# Side-chain replacements in a minibinder against isoflavone reductase

The target was isoflavone reductase from Medicago sativa.

Target sequence: MATENKILILGPTGAIGRHIVWASIKAGNPTYALVRKTPGNVNKPKLITAANPETKEELIDNYQSLGVILLEGDINDHETLVKAIKQVDIVICAAGRLLIEDQVKIIKAIKEAGNVKKFFPSEFGLDVDRHEAVEPVRQVFEEKASIRRVIEAEGVPYTYLCCHAFTGYFLRNLAQLDTTDPPRDKVVILGDGNVKGAYVTEADVGTFTIRAANDPNTLNKAVHIRLPENYLTQNEVIALWEKKIGKTLEKTYVSEEQVLKDIQESSFPHNYLLALYHSQQIKGDAVYEIDPAKDIEASEAYPDVTYTTADEYLNQFV

Starting binder sequence: ELSFEELVERMKKIFEDDDGDEDDEEEVEEIVELLKEMAKSDPDPNSKEIPMFINVLRIEYFIDP

The two are predicted to dock like this:
Amino acid sequence: MATENKILILGPTGAIGRHIVWASIKAGNPTYALVRKTPGNVNKPKLITAANPETKEELIDNYQSLGVILLEGDINDHETLVKAIKQVDIVICAAGRLLIEDQVKIIKAIKEAGNVKKFFPSEFGLDVDRHEAVEPVRQVFEEKASIRRVIEAEGVPYTYLCCHAFTGYFLRNLAQLDTTDPPRDKVVILGDGNVKGAYVTEADVGTFTIRAANDPNTLNKAVHIRLPENYLTQNEVIALWEKKIGKTLEKTYVSEEQVLKDIQESSFPHNYLLALYHSQQIKGDAVYEIDPAKDIEASEAYPDVTYTTADEYLNQFV
Amino acid sequence: ELSFEELVERMKKIFEDDDGDEDDEEEVEEIVELLKEMAKSDPDPNSKEIPMFINVLRIEYFIDP
Repeated sequence: MATENKILILGPTGAIGRHIVWASIKAGNPTYALVRKTPGNVNKPKLITAANPETKEELIDNYQSLGVILLEGDINDHETLVKAIKQVDIVICAAGRLLIEDQVKIIKAIKEAGNVKKFFPSEFGLDVDRHEAVEPVRQVFEEKASIRRVIEAEGVPYTYLCCHAFTGYFLRNLAQLDTTDPPRDKVVILGDGNVKGAYVTEADVGTFTIRAANDPNTLNKAVHIRLPENYLTQNEVIALWEKKIGKTLEKTYVSEEQVLKDIQESSFPHNYLLALYHSQQIKGDAVYEIDPAKDIEASEAYPDVTYTTADEYLNQFV
Repeated sequence: ELSFEELVERMKKIFEDDDGDEDDEEEVEEIVELLKEMAKSDPDPNSKEIPMFINVLRIEYFIDP
């Protein structure tokens, strides 16, 4: 490996993108971040609150001090996007929810540029080709799957990263719909609580993403992050938390029949969150056998990577 | 200053609307911060809904927790 891959990150300031940028720097990859017009300080922070101590401007300034190359471009300005893409070997889109047309714009720019060795579309969730989700979530997963079909039809080299459940979104609140912090008295469990979920810290997503980016064996495959110590049922996660706080939580188990009824009888955001958790906790969207010809199990491919366990992650909330 | 009902209307439009406004991420981040501020205020009938909105917006738009 005499030449390091130049890596462009789209969405470099988001919850996942920031960790991918950091992991790329740590791995020694020349690291590029797409930014809209580098300002002469024209657009200072738009919102300042006590709950938001770090701005995107501060994060971007830190990136530059660490040697990240800022490429000026805009998804809606095809020429600038192609120009940025031509400077790099790997494109990683970590922008969260994007409209289908925005992802198609990126795909077309990559195809026109012609130099990209590997493209990571904005996924970082479940395997969108393997789900039994219900509406209103099912259509969102199907839209993401349609983006995979566009990438494949255009002949763009790719890797699909399936991270499943980020700890900051799904472990922090013990998968409770109506709290943002871990509950200390009561929990609601969908189904019997015995379906495995796969948890990974956002920082470890960054590490595994860059390991996959630099690995020629991931070309045109899906990479699945299901870490053995974090492949846990809801009952197991709750037991870890109970041990840390020295207290048994009151548990309410909700049958699938009742969950489906509640989904039909509620509205956004309640029905959306229930459908997400139904997919995770009842249908087991992290529970599947992989096909070695199309899939890579990250924990087997990169056994040297140490990761934060769910037990370790929960220590910060005690 | 927006009310909780006005924020809910905005959030539903952003989430369901296909108009393709690229400034949506910044608007979502602002909304999440406003919801956090509201969650700190006095108890109200919407107290359980506010965390649900925060959770779905974080998940869908990769908002730092």

Nothing here was measured at the bench: all structures and effects on binding were computed predictions.

Candidate 1. With Asn55Ile and Val56Leu, computed binding went down. In the binder's third helix, Asn55 had hydrogen-bonded to the backbone of target Leu177 and Thr179. Isoleucine, whose side chain cannot make such bonds, only rested against target Thr180 and Leu273. Leu56 kept valine's contacts with target Phe268, Pro269 and Tyr272 but lost Leu273. Either replacement could have been responsible, and the starting design remained the template.

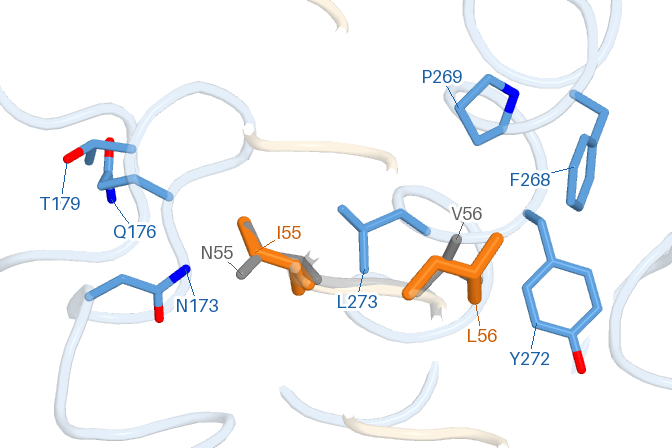
Asn55Ile and Val56Leu near target Thr179, Phe268, Tyr272 and Leu273, with old side chains gray, new ones orange and target residues blue. The close-ups each come from a single predicted structure, whose polar contacts are dashed; the text goes by what most predictions agree on, which may be fewer bonds.

Candidate 2. Phe15Val with Glu37Leu came out behind the template in the prediction. Phe15, in the first helix, had lain against target Arg97, Phe268 and Tyr272, and its backbone had hydrogen-bonded to Arg97. The smaller valine kept none of this, and the binder shifted on the target. Position 37, in the second helix, made no lasting contact with either side chain. Loss of the ring was therefore the likelier cause, though it was not tested alone.

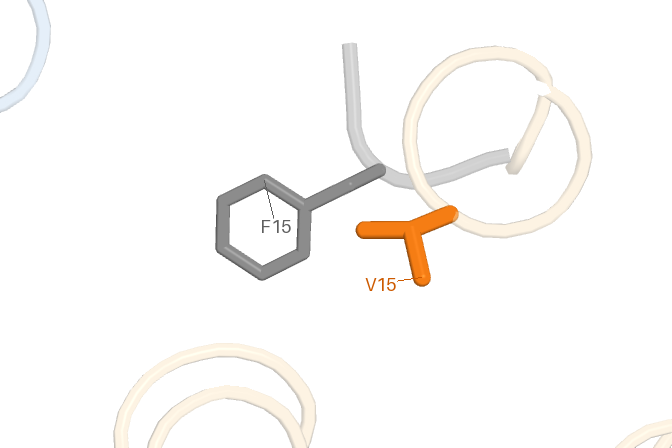
Phe15Val, with the old binder laid onto the new pose and no target residue close enough to be drawn.

Candidate 3. The pair Phe15Gln and Ile63Phe was expected to give a far weaker binder. The design could not be placed reliably on the target, so its contacts were unknown. Polar glutamine replaced the ring beside target Arg97, Phe268 and Tyr272, while a bulky ring entered the binder's C-terminal loop, where the Ile63 backbone had hydrogen-bonded to target Tyr169. The two effects could not be separated.

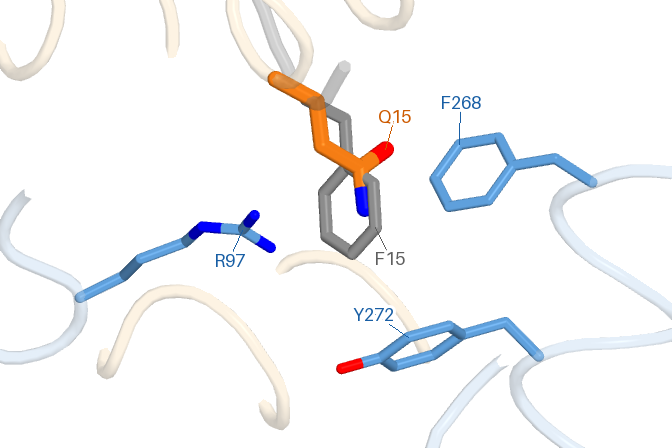
Phe15Gln, with the variant laid onto the earlier design's pose beside target Arg97, Phe268 and Tyr272.

Candidate 4. Predicted affinity was lower after Glu33Pro and Ile59Phe. Proline gave up the contact of Glu33 with target Asn52 and, lacking a backbone amide hydrogen, may have disturbed the second helix. Phe59, in the third helix, met the same target residues as isoleucine had: Tyr169, Phe170 and Leu276. The larger side chain thus found no new partner, although the proline alone might have explained the result.

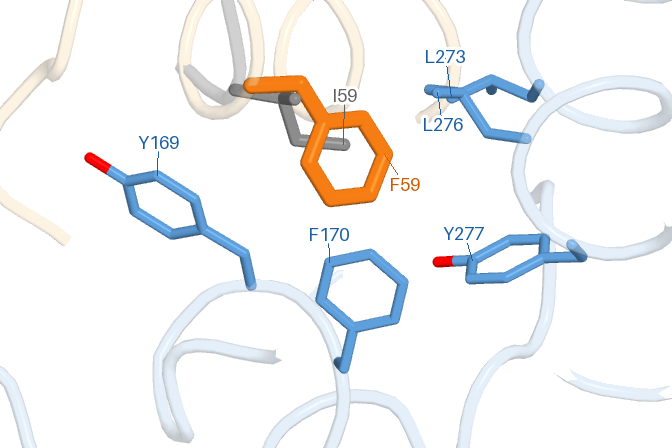
Ile59Phe among target Tyr169, Phe170, Leu273, Leu276 and Tyr277.

Candidate 5. Val56Ile, made alone, underperformed in silico. Isoleucine touched target Phe268, Pro269, Tyr272 and Leu273 just as valine had, while distant binder Asp64 lost its close fit against target Arg18. The contacts offered no clear explanation. Together with the leucine of candidate 1, the result suggested that valine already filled this hydrophobic site.

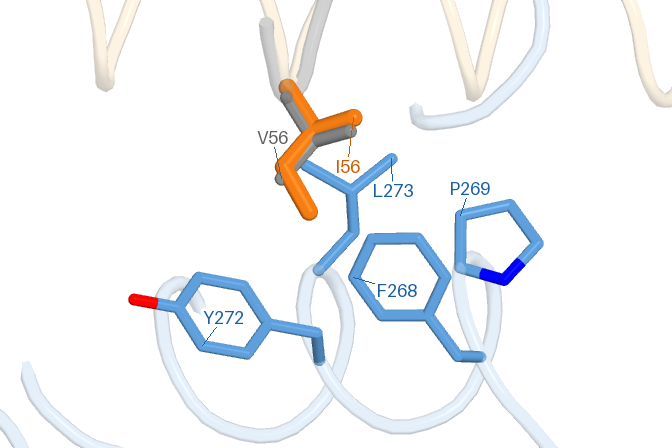
Val56Ile beside target Phe268, Pro269, Tyr272 and Leu273.

Candidate 6. Tyr61Arg was expected to make a weaker binder. Tyr61, at the end of the third helix, had leaned against target Arg97, whereas arginine found no stable partner. An aromatic ring can lie favorably against a guanidinium group, so exchanging it for another positive charge probably removed an attraction and added repulsion. A new salt bridge between binder Asp21 and target Arg36 did not compensate.

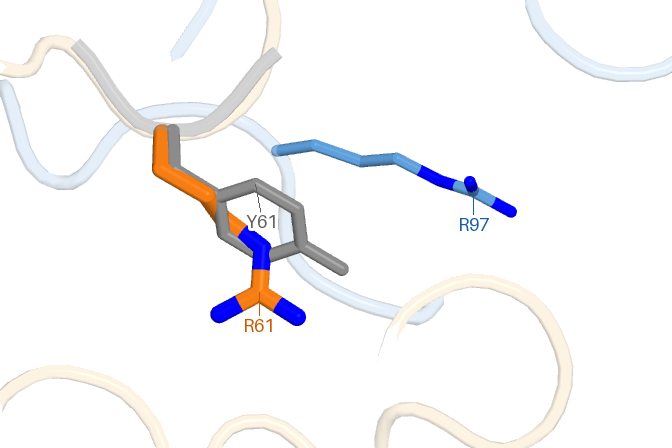
Tyr61Arg next to target Arg97.

Candidate 7. Lys12Val and Pro51Arg left computed binding about the same. Lys12, in the first helix, had only grazed target Phe268, and valine lost that contact. In the third helix, Pro51 had rested on target Asp178 and Thr179. Arginine let go of Thr179 but formed a salt bridge with Asp178 and a hydrogen bond to its backbone. Exposed polar contacts compete with water, which may explain the lack of gain. The template was kept.

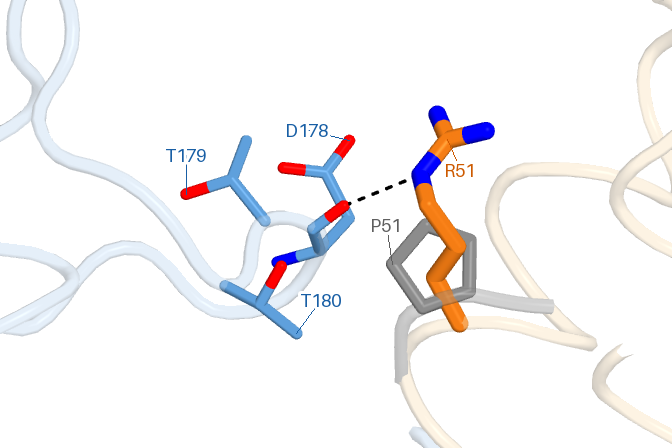
Pro51Arg near target Asp178, Thr179 and Thr180.

Candidate 8. Combining Phe15Arg with Pro65Leu lowered predicted affinity. Arg15 still reached target Phe268, but it lost Tyr272 and brought a positive charge close to target Arg97. At the binder's C-terminus, Pro65 had sat against target Gly168 and Tyr169, whereas leucine only brushed Arg172. Both changes plausibly hurt. As in candidates 2 and 3, removing Phe15 accompanied a decline, each time alongside another replacement.

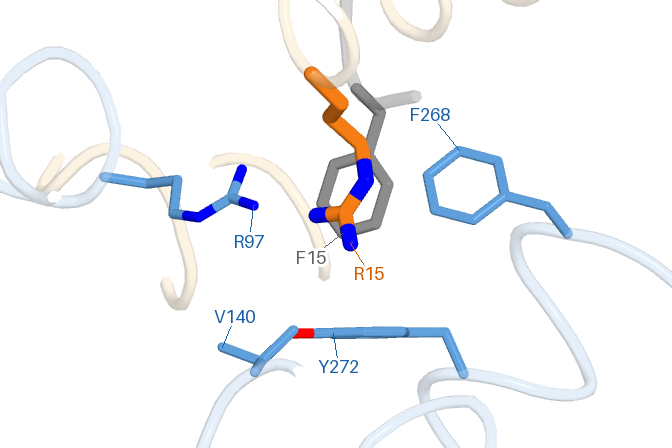
Phe15Arg among target Arg97, Val140, Phe268 and Tyr272.

Candidate 9. Asp21Ser came out roughly level with the template in the prediction and was not adopted. Asp21, in the loop between the first two helices, had no persistent target contact, and serine made only a glancing one with target Arg36. The charge at this position appeared to matter little.

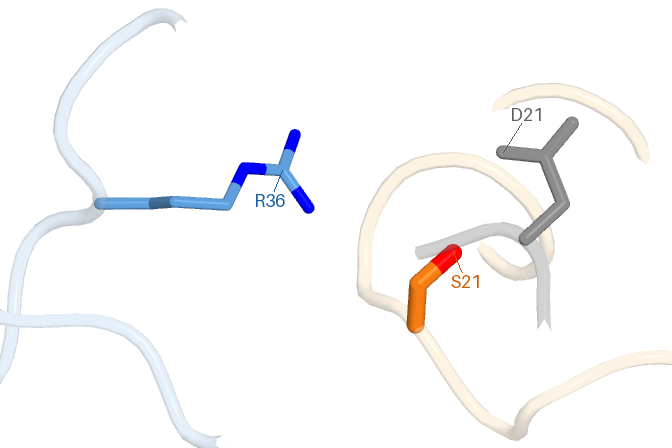
Asp21Ser near target Arg36, with the old binder laid onto the new pose.

Candidate 10. Computed binding went down with Ile59Lys and Phe62Tyr. Lysine kept the contacts with target Tyr169, Phe170 and Leu276, but put a charge in hydrophobic surroundings. Phe62, in the C-terminal loop, had nestled among target Ile16, Ala94, Gly96, Phe124 and Phe166. Tyrosine lost Phe124, gained Ala95 and hydrogen-bonded to the backbone of target Glu123. Stripping water from either the new charge or the new hydroxyl may have cost more than that bond returned.

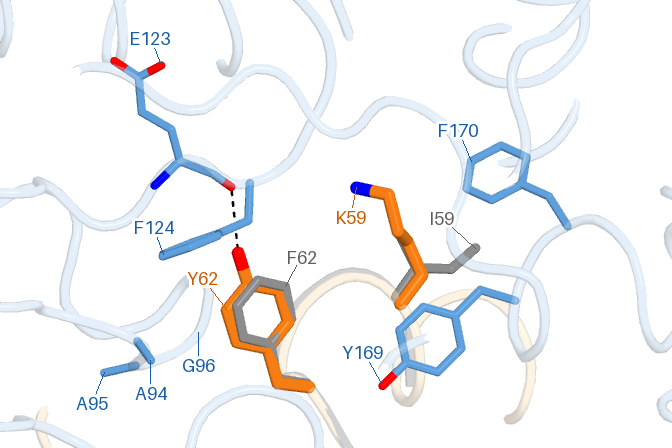
Ile59Lys and Phe62Tyr near target Ala94, Gly96, Glu123, Phe124, Tyr169 and Phe170.

Candidate 11. Pro51Tyr left predicted affinity essentially unchanged, and the template stayed. Tyrosine retained the contacts with target Asp178 and Thr179 and also reached Thr180, but binder Ile54 lost its own contact with Thr180. The larger ring seemed merely to take over a neighbor's role.

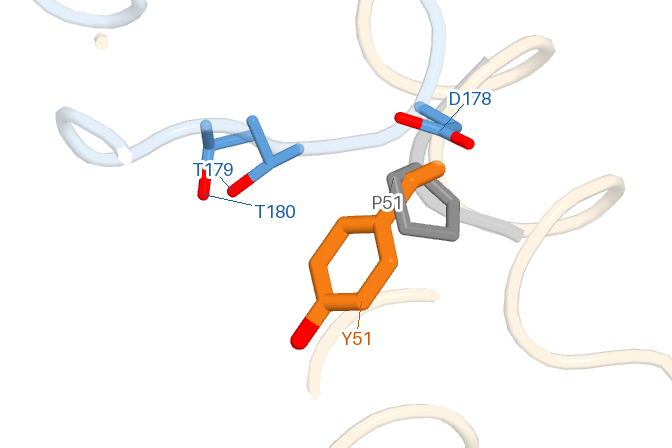
Pro51Tyr beside target Asp178, Thr179 and Thr180.

Candidate 12. Pro51Val with Phe53Tyr performed about as well as the template in silico and was not retained. Valine touched target Asp178 and Thr179, as proline had, and Tyr53 kept phenylalanine's contacts with target Phe268 and Pro269. Position 51 had now accepted charged, aromatic and small branched side chains, which suggested a permissive edge of the interface.

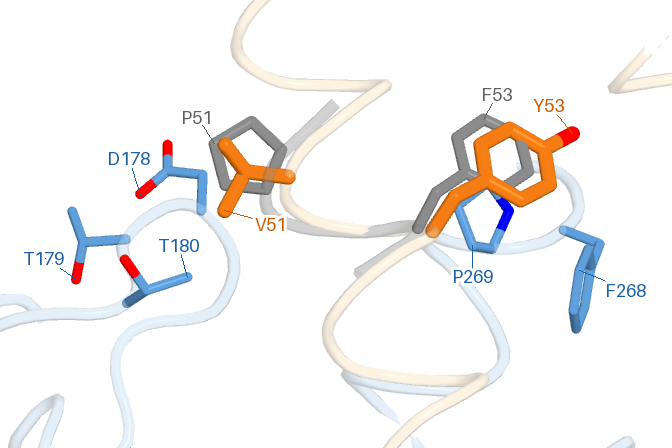
Pro51Val and Phe53Tyr near target Asp178, Thr179, Thr180, Phe268 and Pro269.

Candidate 13. Arg58Gln was expected to make a stronger binder. Both residues, in the third helix, lay against target Tyr169 and hydrogen-bonded to it through their backbone, so the contacts did not explain the gain. Possibly a shorter, neutral side chain cost less to confine than a long, charged one with no salt bridge to the target. This candidate became the template.

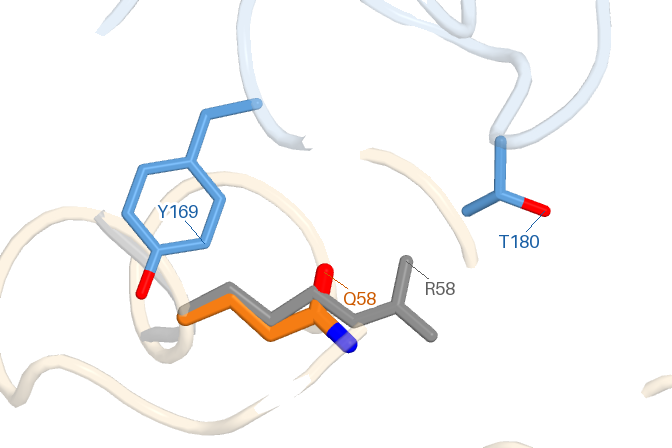
Arg58Gln near target Tyr169 and Thr180.

Candidate 14. Gly20Ala and Glu60Ile together came out ahead of the new template in the prediction. In the third helix, Glu60 had formed a salt bridge with target Arg97 and a hydrogen bond with Tyr272. Isoleucine gave up those bonds, yet stayed against both residues, kept the backbone hydrogen bond with Arg97 and added contact with target Phe268. Binder Met11 also gained Phe268. In the first loop, Gly20 had skimmed target Leu98, Leu99 and Asp102, and alanine skimmed only Asp102. Better hydrophobic packing was a plausible cause, but neither replacement was tested alone. Both were kept.

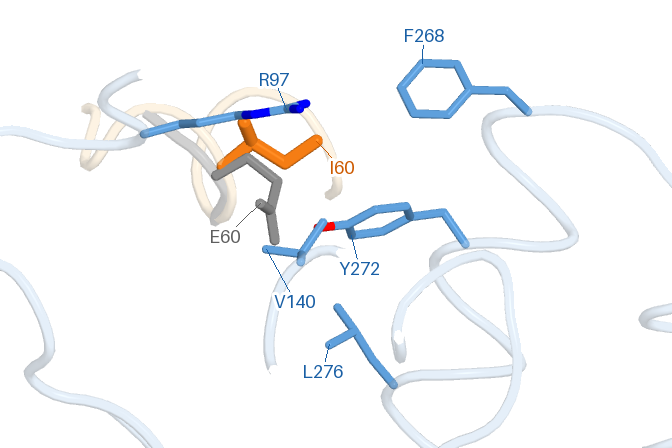
Glu60Ile among target Arg97, Val140, Phe268, Tyr272 and Leu276.

The best design overall carried Gly20Ala, Arg58Gln and Glu60Ile. Its predicted affinity was far higher than that of the starting design, and its interface was modelled with confidence.

Final binder sequence: ELSFEELVERMKKIFEDDDADEDDEEEVEEIVELLKEMAKSDPDPNSKEIPMFINVLQIIYFIDP

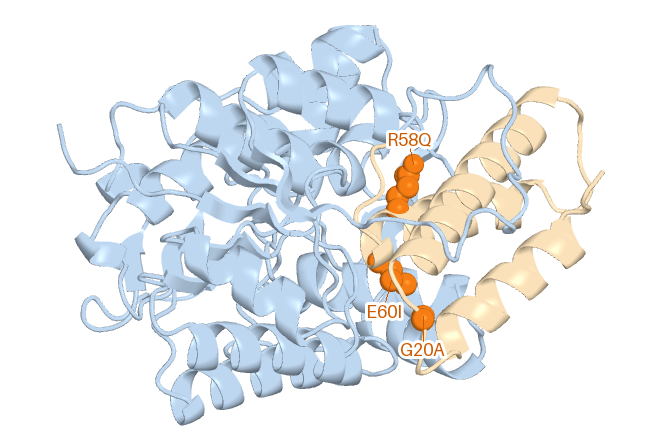
The whole final complex, with the target pale blue, the binder pale orange and side chains that differ from the start as orange spheres.

The predictions favored a largely hydrophobic interface carried by the binder's third helix and C-terminal loop. Binder Met52, Phe53, Val56 and Ile60 covered the target patch running from Phe268 to Leu273, with valine preferred at 56 and neutral glutamine preferred to arginine at 58. Less certainly, because they were tested in pairs, the predictions favored Phe15 beside target Arg97, Asn55 for backbone hydrogen bonds, medium-sized nonpolar residues at 59 and 60, Phe62 in its pocket and Pro65 against target Tyr169. Acidic binder residues 23, 24, 29 and 64 paired with basic target residues but were never varied, while positions 21 and 51 tolerated change. The changes to avoid, by these predictions, were extra bulk at 56, arginine in place of a ring near target Arg97, and probably a charge at 59 or a proline within the second helix.